Reading the interface between a minibinder and a PRORP repeat region

The starting design is a 63-residue minibinder that lays two helices against a mostly helical target, the pentacotripeptide-repeat region of a PRORP domain-containing protein from Arundo donax. All structures and changes in binding described here are computed, and none has been checked by measurement.

Target sequence: MINAYATSGLHNEAKIVFQEMQESGHAPDSLSYLALIRAYTEGKCYTEAEEAIQMMLNSNITPSCPHFSHLIFAFLREGQIGEAQRMYNQMKETGLAPDLACCRMLMRVYLEQGLVDEGISLFETTCRG

Starting design: SRSYFIQQLESMLKYLVDEAIAEADDDGSSSSSAESRERLVENAKRFYEAYKEREEEEERRRR

Here is the predicted structure of the unmutated complex.
């Protein structure tokens, strides 16, 4: 249900269904949070998407790369490189490494902006293990 | 080996440049996209050269 709303860009509907799940006593799982984050990100509700990640952590549900990368991609598309970097650093603090798609998107933006040191660090972290 | 990592870097940079070129063809807009491609290519060269210098300095320190 929540994932269908995320695909259609119906972030308000996804929020309502997620809230109804919580009110009925059903604990949201990792996939429910991912769908919510996708819906918020598609709706450009970036603050709400970040809050969903924090709710996830506060509920002792471990995030995965997609939970962070949706926000990273959105910030990069909006030109908010500092915010994307902050999300990437939070991903690393959680113990996660970016997948190939996330790495390529970050690297492209770093190169477009001439951020050579950041690009080298990303390449070393990702391609050397 | 460092040669292997240099080849991986070249492949990554080539992929990103080719992707930027393909996006310009799809958009049909030339001036803004052309400037972005030129900037990407130039910065990819700078990135490649800086990485090689870092690798050479690390080799000297390990000797």
């Amino acid at each position: 249900m929540i994932n269908a709303y995320a695909t259609s860009g119906l972030h308000n509907e996804a929020k309502i269904v997620f809230q109804e799940m919580q009110e009925s006593g059903h604990a949201p799982d990792s996939l429910s949070y991912l769908a919510l984050i996708r819906a918020y990100t598609e709706g450009k509700c970036y603050t709400e998407a970040e809050e969903a990640i924090q709710m996830m952590l506060n509920s002792n549900i471990t995030p995965s790369c997609p939970h962070f990368s949706h926000l990273i991609f959105a910030f990069l598309r909006e030109g908010q490189i500092g915010e994307a970097q902050r999300m990437y650093n939070q991903m690393k603090e959680t113990g996660l490494a970016p997948d190939l798609a996330c790495c390529r998107m970050l690297m492209r933006v770093y190169l477009e902006q001439g951020l050579v040191d950041e690009g080298i660090s990303l390449f070393e972290t990702t391609c050397r293990g | 080996s460092r040669s292997y990592f240099i080849q991986q870097l070249e492949s990554m940079l080539k992929y990103l440049v080719d992707e930027a070129i393909a996006e310009a063809d799809d958009d049909g807009s030339s001036s803004s996209s052309a400037e972005s491609r030129e900037r990407l290519v130039e910065n990819a060269k700078r990135f490649y050269e800086a990485y090689k210098e870092r690798e050479e300095e690390e080799e000297r320190r390990r000797r």

From the binder's first helix, Leu9, Leu13 and Leu16 rest on the target's Phe123, Leu111 and Met107, respectively, while Glu19 and Glu23 pair with its Arg108. From the second, Leu40, Asn43 and Phe47 gather around target Leu111, and Tyr51 and Glu55 reach target Arg128. Each candidate is compared with the parent sequence, the best design so far, and edited residues always belong to the binder.

What happens when Arg2 goes to Ser, near the start of the first helix? The edit is predicted to be beneficial and enters the parent sequence. Neither side chain keeps steady contact with the target, so the contacts do not explain the gain.

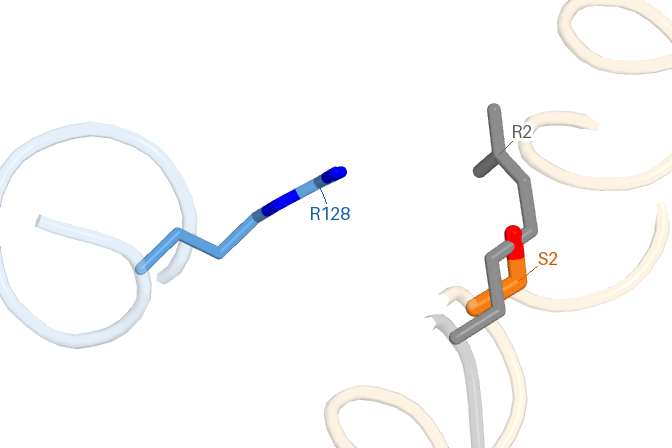
Arg2 to Ser and target Arg128, with the old side chain gray, the new one orange and target residues blue. In every panel, a dashed line is a polar contact in that particular model; a bond that most other predictions lack is treated as absent in the text.

How does a candidate fare with Leu9 to Glu, Tyr15 to Phe, Tyr51 to Arg and Arg54 to Trp? It is predicted to destabilize the complex severely, leaving no reliable binding arrangement. In the parent sequence, Leu9 and Tyr51 cover target Phe123, Tyr15 lies against target Arg104, and Arg54 pairs with target Glu124. Putting charges on a hydrophobic patch while removing a salt bridge is plausibly costly, but no single edit can be blamed.

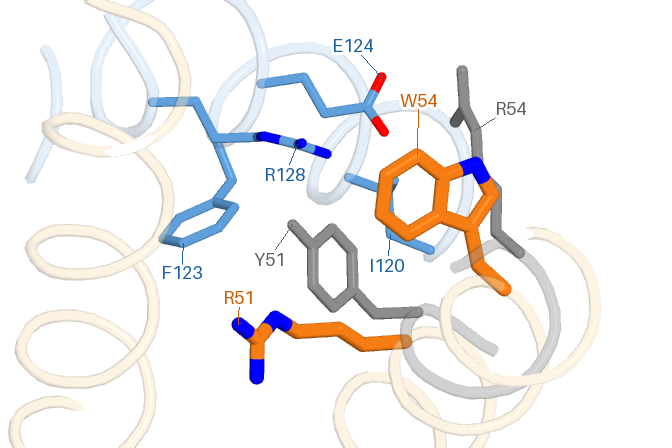
Arg54 to Trp and Tyr51 to Arg, overlaid on the parent pose near target Ile120, Phe123, Glu124 and Arg128.

What about Leu9 to Ile alone? This is predicted to be deleterious. Isoleucine still meets target Phe123, and binder Phe47 gains contact with that ring, so no lost partner accounts for the result. Branching close to the backbone may suit this helical position less well.

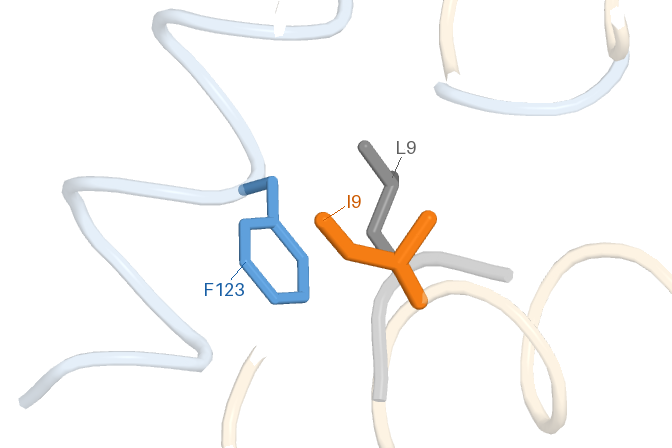
Leu9 to Ile beside target Phe123.

How does Leu40 to Gln affect the second helix's contact with the target? The prediction is strongly deleterious, and the binder can no longer be placed with confidence. Leu40 sits against target Leu111 and Glu112. A polar amide is probably a poor cover for Leu111, and this isolated edit suggests that the position needs a nonpolar side chain.

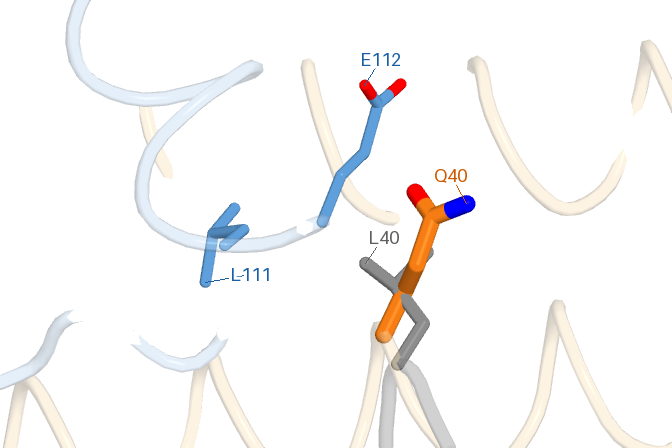
Leu40 to Gln beside target Leu111 and Glu112.

What follows from Gln8 to Leu in the first helix? The edit is predicted to be neutral, so the parent sequence stays. Glutamine only grazes target Phe123, whereas leucine settles against it and Cys127, and binder Glu19 gains a salt bridge to target Arg104. Additional contacts need not improve a design.

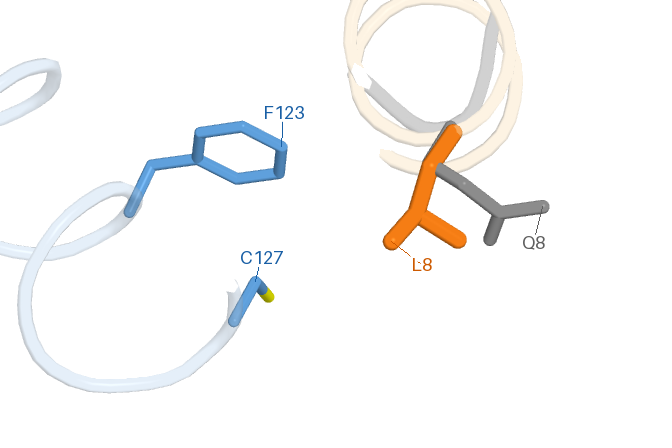
Gln8 to Leu beside target Phe123 and Cys127.

Consider Glu23 to Gly, Asn43 to Glu, Arg54 to Glu and Glu55 to Ala: what is their joint effect? They are predicted to destabilize the complex greatly, with no dependable pose. Glu23, Arg54 and Glu55 form salt bridges with target Arg108, Glu124 and Arg128, respectively, and Asn43 hydrogen-bonds to the backbone of target Leu111. Glutamate cannot normally donate a hydrogen bond, and at position 54 it would face a like charge. Any of these changes could contribute.

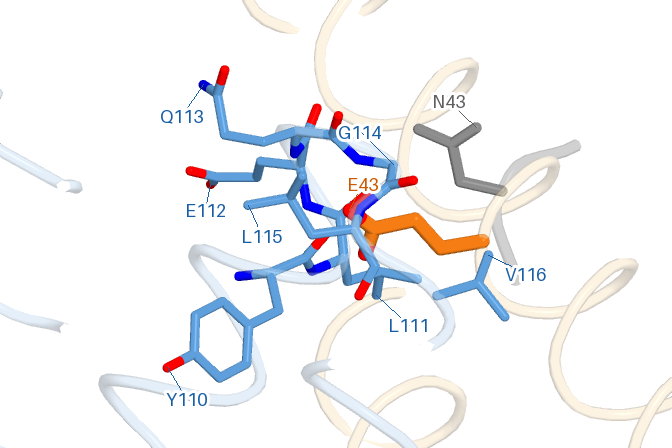
Asn43 to Glu, overlaid on the parent pose beside target residues Tyr110 through Val116.

Where do Leu9 to Thr, Asn43 to Ser, Arg46 to Asn and Phe47 to Arg lead? This candidate is predicted to be highly deleterious, and its placement is uncertain. The original residues touch target Phe123, Gly114 and Val116, with Phe47 also spanning Met107 and Leu111. Arginine on that largely nonpolar surface is a reasonable suspect, though the shorter side chains at the other positions may matter too.

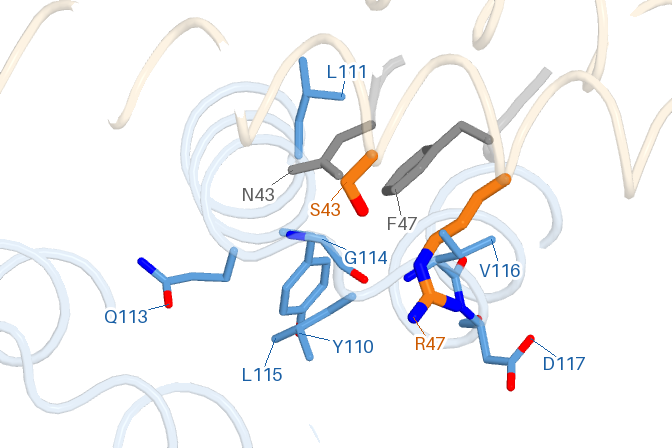
Phe47 to Arg and Asn43 to Ser, overlaid on the parent pose near target Leu111, Gly114 and Val116.

What comes of combining Gln8 to Leu, Leu16 to Ile, Leu40 to Ile and Ala50 to Lys? The combination is predicted to stabilize the complex, and all four edits carry forward. Leu8 again meets target Phe123 and Cys127. Ile16 keeps leucine's contacts with target Met107, Arg108 and Leu111, while Ile40 adds Arg108 to its partners. Where alanine scarcely reaches target Val116 and Ile120, Lys50 lies along both and forms a salt bridge with Asp117. Binder Ser36 also gains a hydrogen bond to target Glu112. Lysine's nonpolar stem and charged tip suit their surroundings, but the credit belongs to the group.

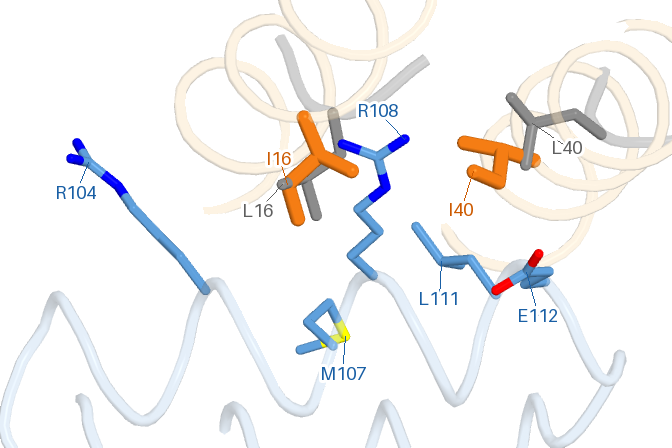
Leu16 to Ile and Leu40 to Ile near target Met107, Arg108, Leu111 and Glu112.

Does Ser36 to Thr make a difference? It is predicted to be neutral and is not kept. Threonine still touches target Glu112 but loses serine's hydrogen bond, suggesting that this bond contributes little.

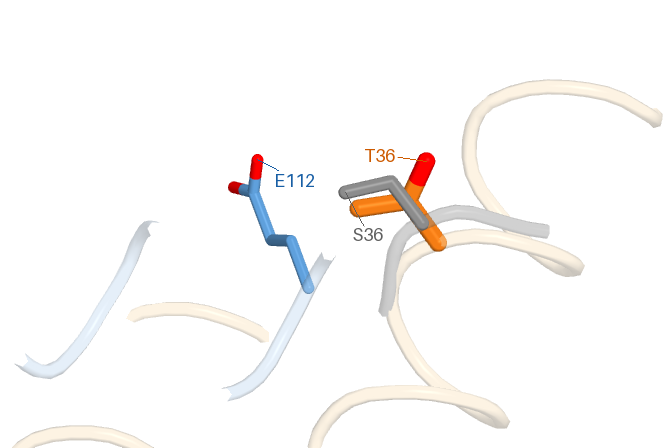
Ser36 to Thr beside target Glu112.

And Ser36 to Arg? Here too the predicted effect is neutral, and serine stays. Arginine rests against target Glu112 without a salt bridge and approaches the like charge of target Arg108, while binder Ile40 loses contact with target Leu111. Position 36 appears tolerant of size and charge.

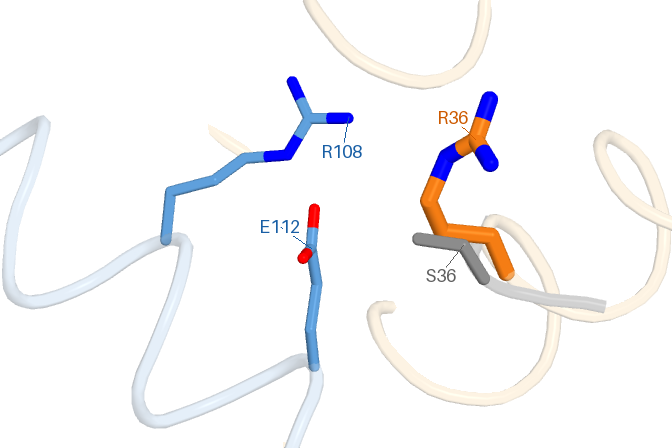
Ser36 to Arg near target Arg108 and Glu112.

What does Phe47 to Val do in the second helix? It is predicted to stabilize the complex and joins the parent sequence. Valine retains target Leu111 and Val116 but gives up Met107, Gly119 and Ile120. Meanwhile, binder Phe5, Leu13 and Ala44 gain contacts with target Phe123, Met107 and Leu111, respectively. The smaller side chain may let both helices settle more closely.

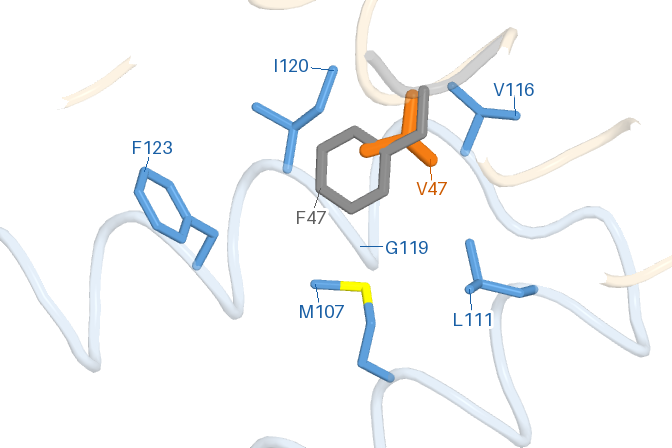
Phe47 to Val among target Met107, Leu111, Val116, Ile120 and Phe123.

How is Glu19 to Gln received? The edit is predicted to be deleterious and is dropped. In this background, either side chain only brushes target Arg108, although binder Met12 loses its contact with target Phe123. Longer-range attraction between glutamate and arginine might matter, but the contacts leave the cause unclear.

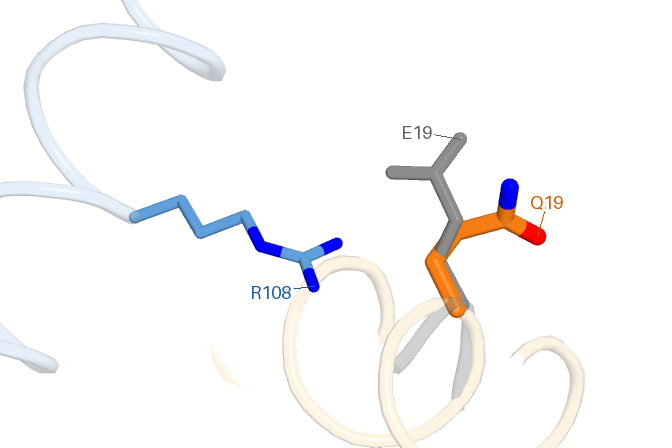
Glu19 to Gln beside target Arg108.

What about Glu23 to Asp, further along that helix? The prediction is neutral, so glutamate remains. The shorter acid preserves the salt bridge with target Arg108, though binder Ile16 loses contact with target Leu111, and Ile40 with Arg108. Charge seems to count for more than length here.

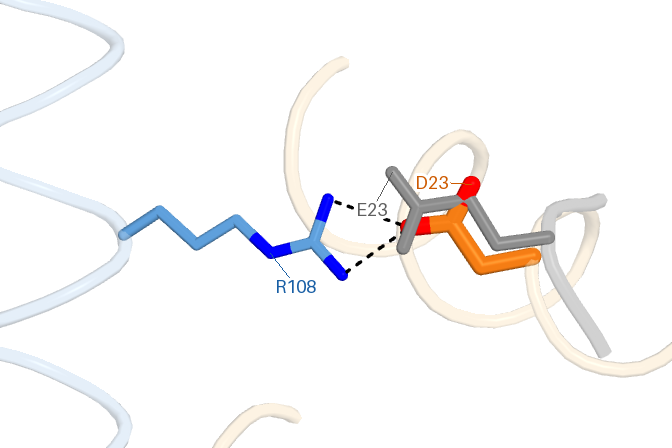
Glu23 to Asp beside target Arg108.

Does Met12 to Leu alter the picture? It is predicted to be neutral and is left out. Methionine nestles against target Cys103 and Phe123, while leucine only skims those residues, Arg104 and Met107. Close packing at this position appears dispensable.

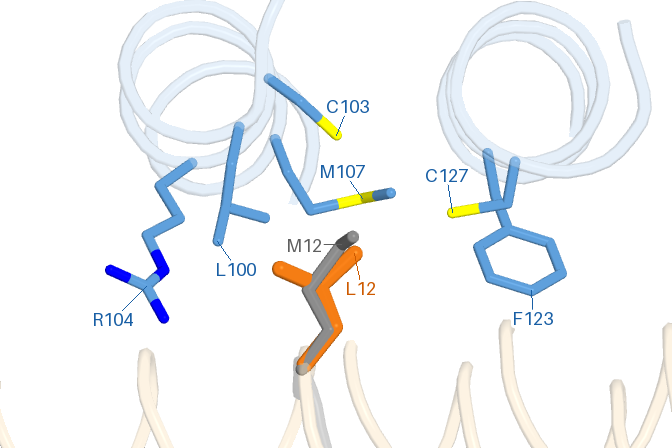
Met12 to Leu near target Cys103, Arg104, Met107 and Phe123.

What results from Leu9 to Gln, Ala20 to Asn, Ile40 to Met and Arg46 to Tyr? Together they are predicted to destabilize the complex sharply, and no trustworthy pose emerges. In the parent sequence, Leu9 covers target Phe123, Ala20 lies near Arg108, Ile40 spans Arg108, Leu111 and Glu112, and Arg46 touches Val116. A polar residue at position 9 may be to blame, consistent with the other edits there, but its effect is not isolated.

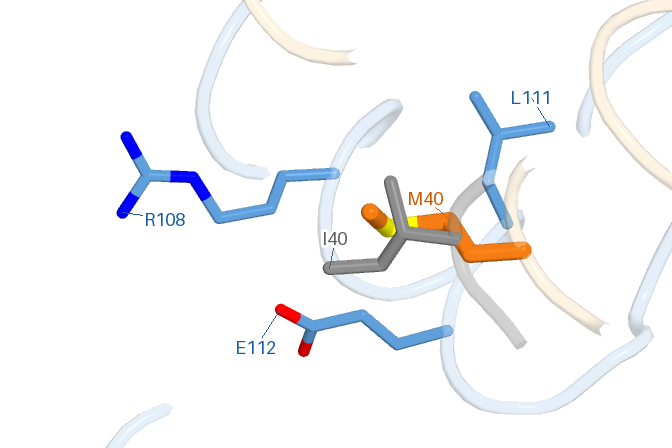
Ile40 to Met near target Arg108, Leu111 and Glu112.

What does Arg46 to Lys do? It is predicted to be neutral, and arginine is retained. Both lie against target Val116, probably through the nonpolar stem that they have in common.

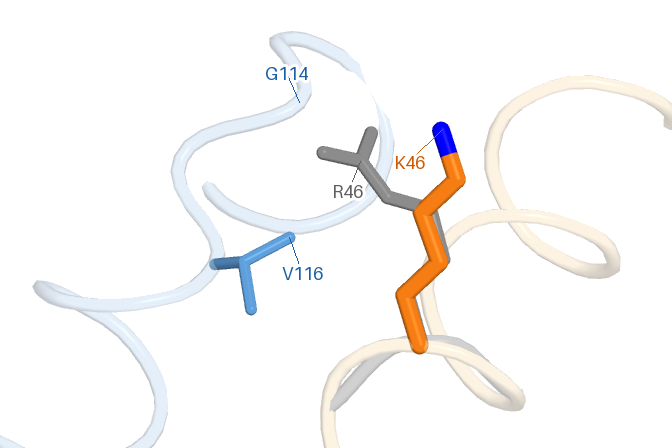
Arg46 to Lys near target Gly114 and Val116.

The best design overall carries Arg2 to Ser, Gln8 to Leu, Leu16 to Ile, Leu40 to Ile, Phe47 to Val and Ala50 to Lys. It has a confidently modelled interface and is predicted to be a large improvement on the start.

Final design: SSSYFIQLLESMLKYIVDEAIAEADDDGSSSSSAESRERIVENAKRVYEKYKEREEEEERRRR

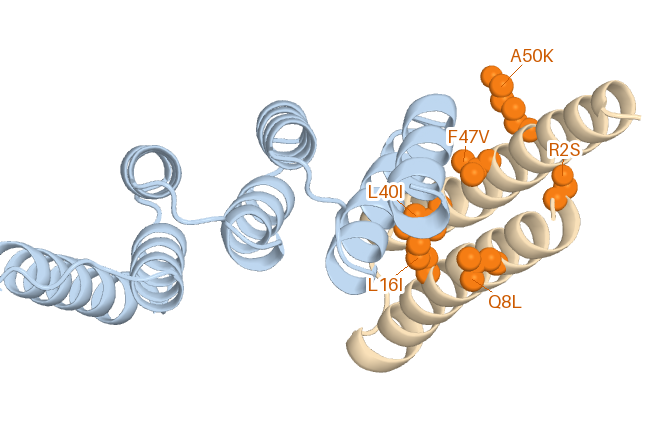
The whole final complex, with the target pale blue, the binder pale orange and side chains that differ from the start as orange spheres.

For this target, the predictions favor nonpolar cover over its Met107, Leu111, Val116 and Phe123. On the binder, that means leucine at position 9, leucine or isoleucine at 16 and 40, and valine in preference to phenylalanine at 47. The favored design also keeps Asn43 bonded to the target backbone and Tyr51 across target Ile120 and Phe123, though neither is tested alone.

Around this core, the predictions favor complementary charges: glutamate at binder position 19 and either acid at 23 near target Arg108, with Lys50, Arg54 and Glu55 facing target Asp117, Glu124 and Arg128, respectively. The evidence for those last three comes only from grouped edits. Binder positions 12, 36 and 46 tolerate the single edits tried. The predictions argue against glutamine at 19 or 40, isoleucine at 9, and combinations that put polar side chains on the hydrophobic patch or strip away several salt bridges at once.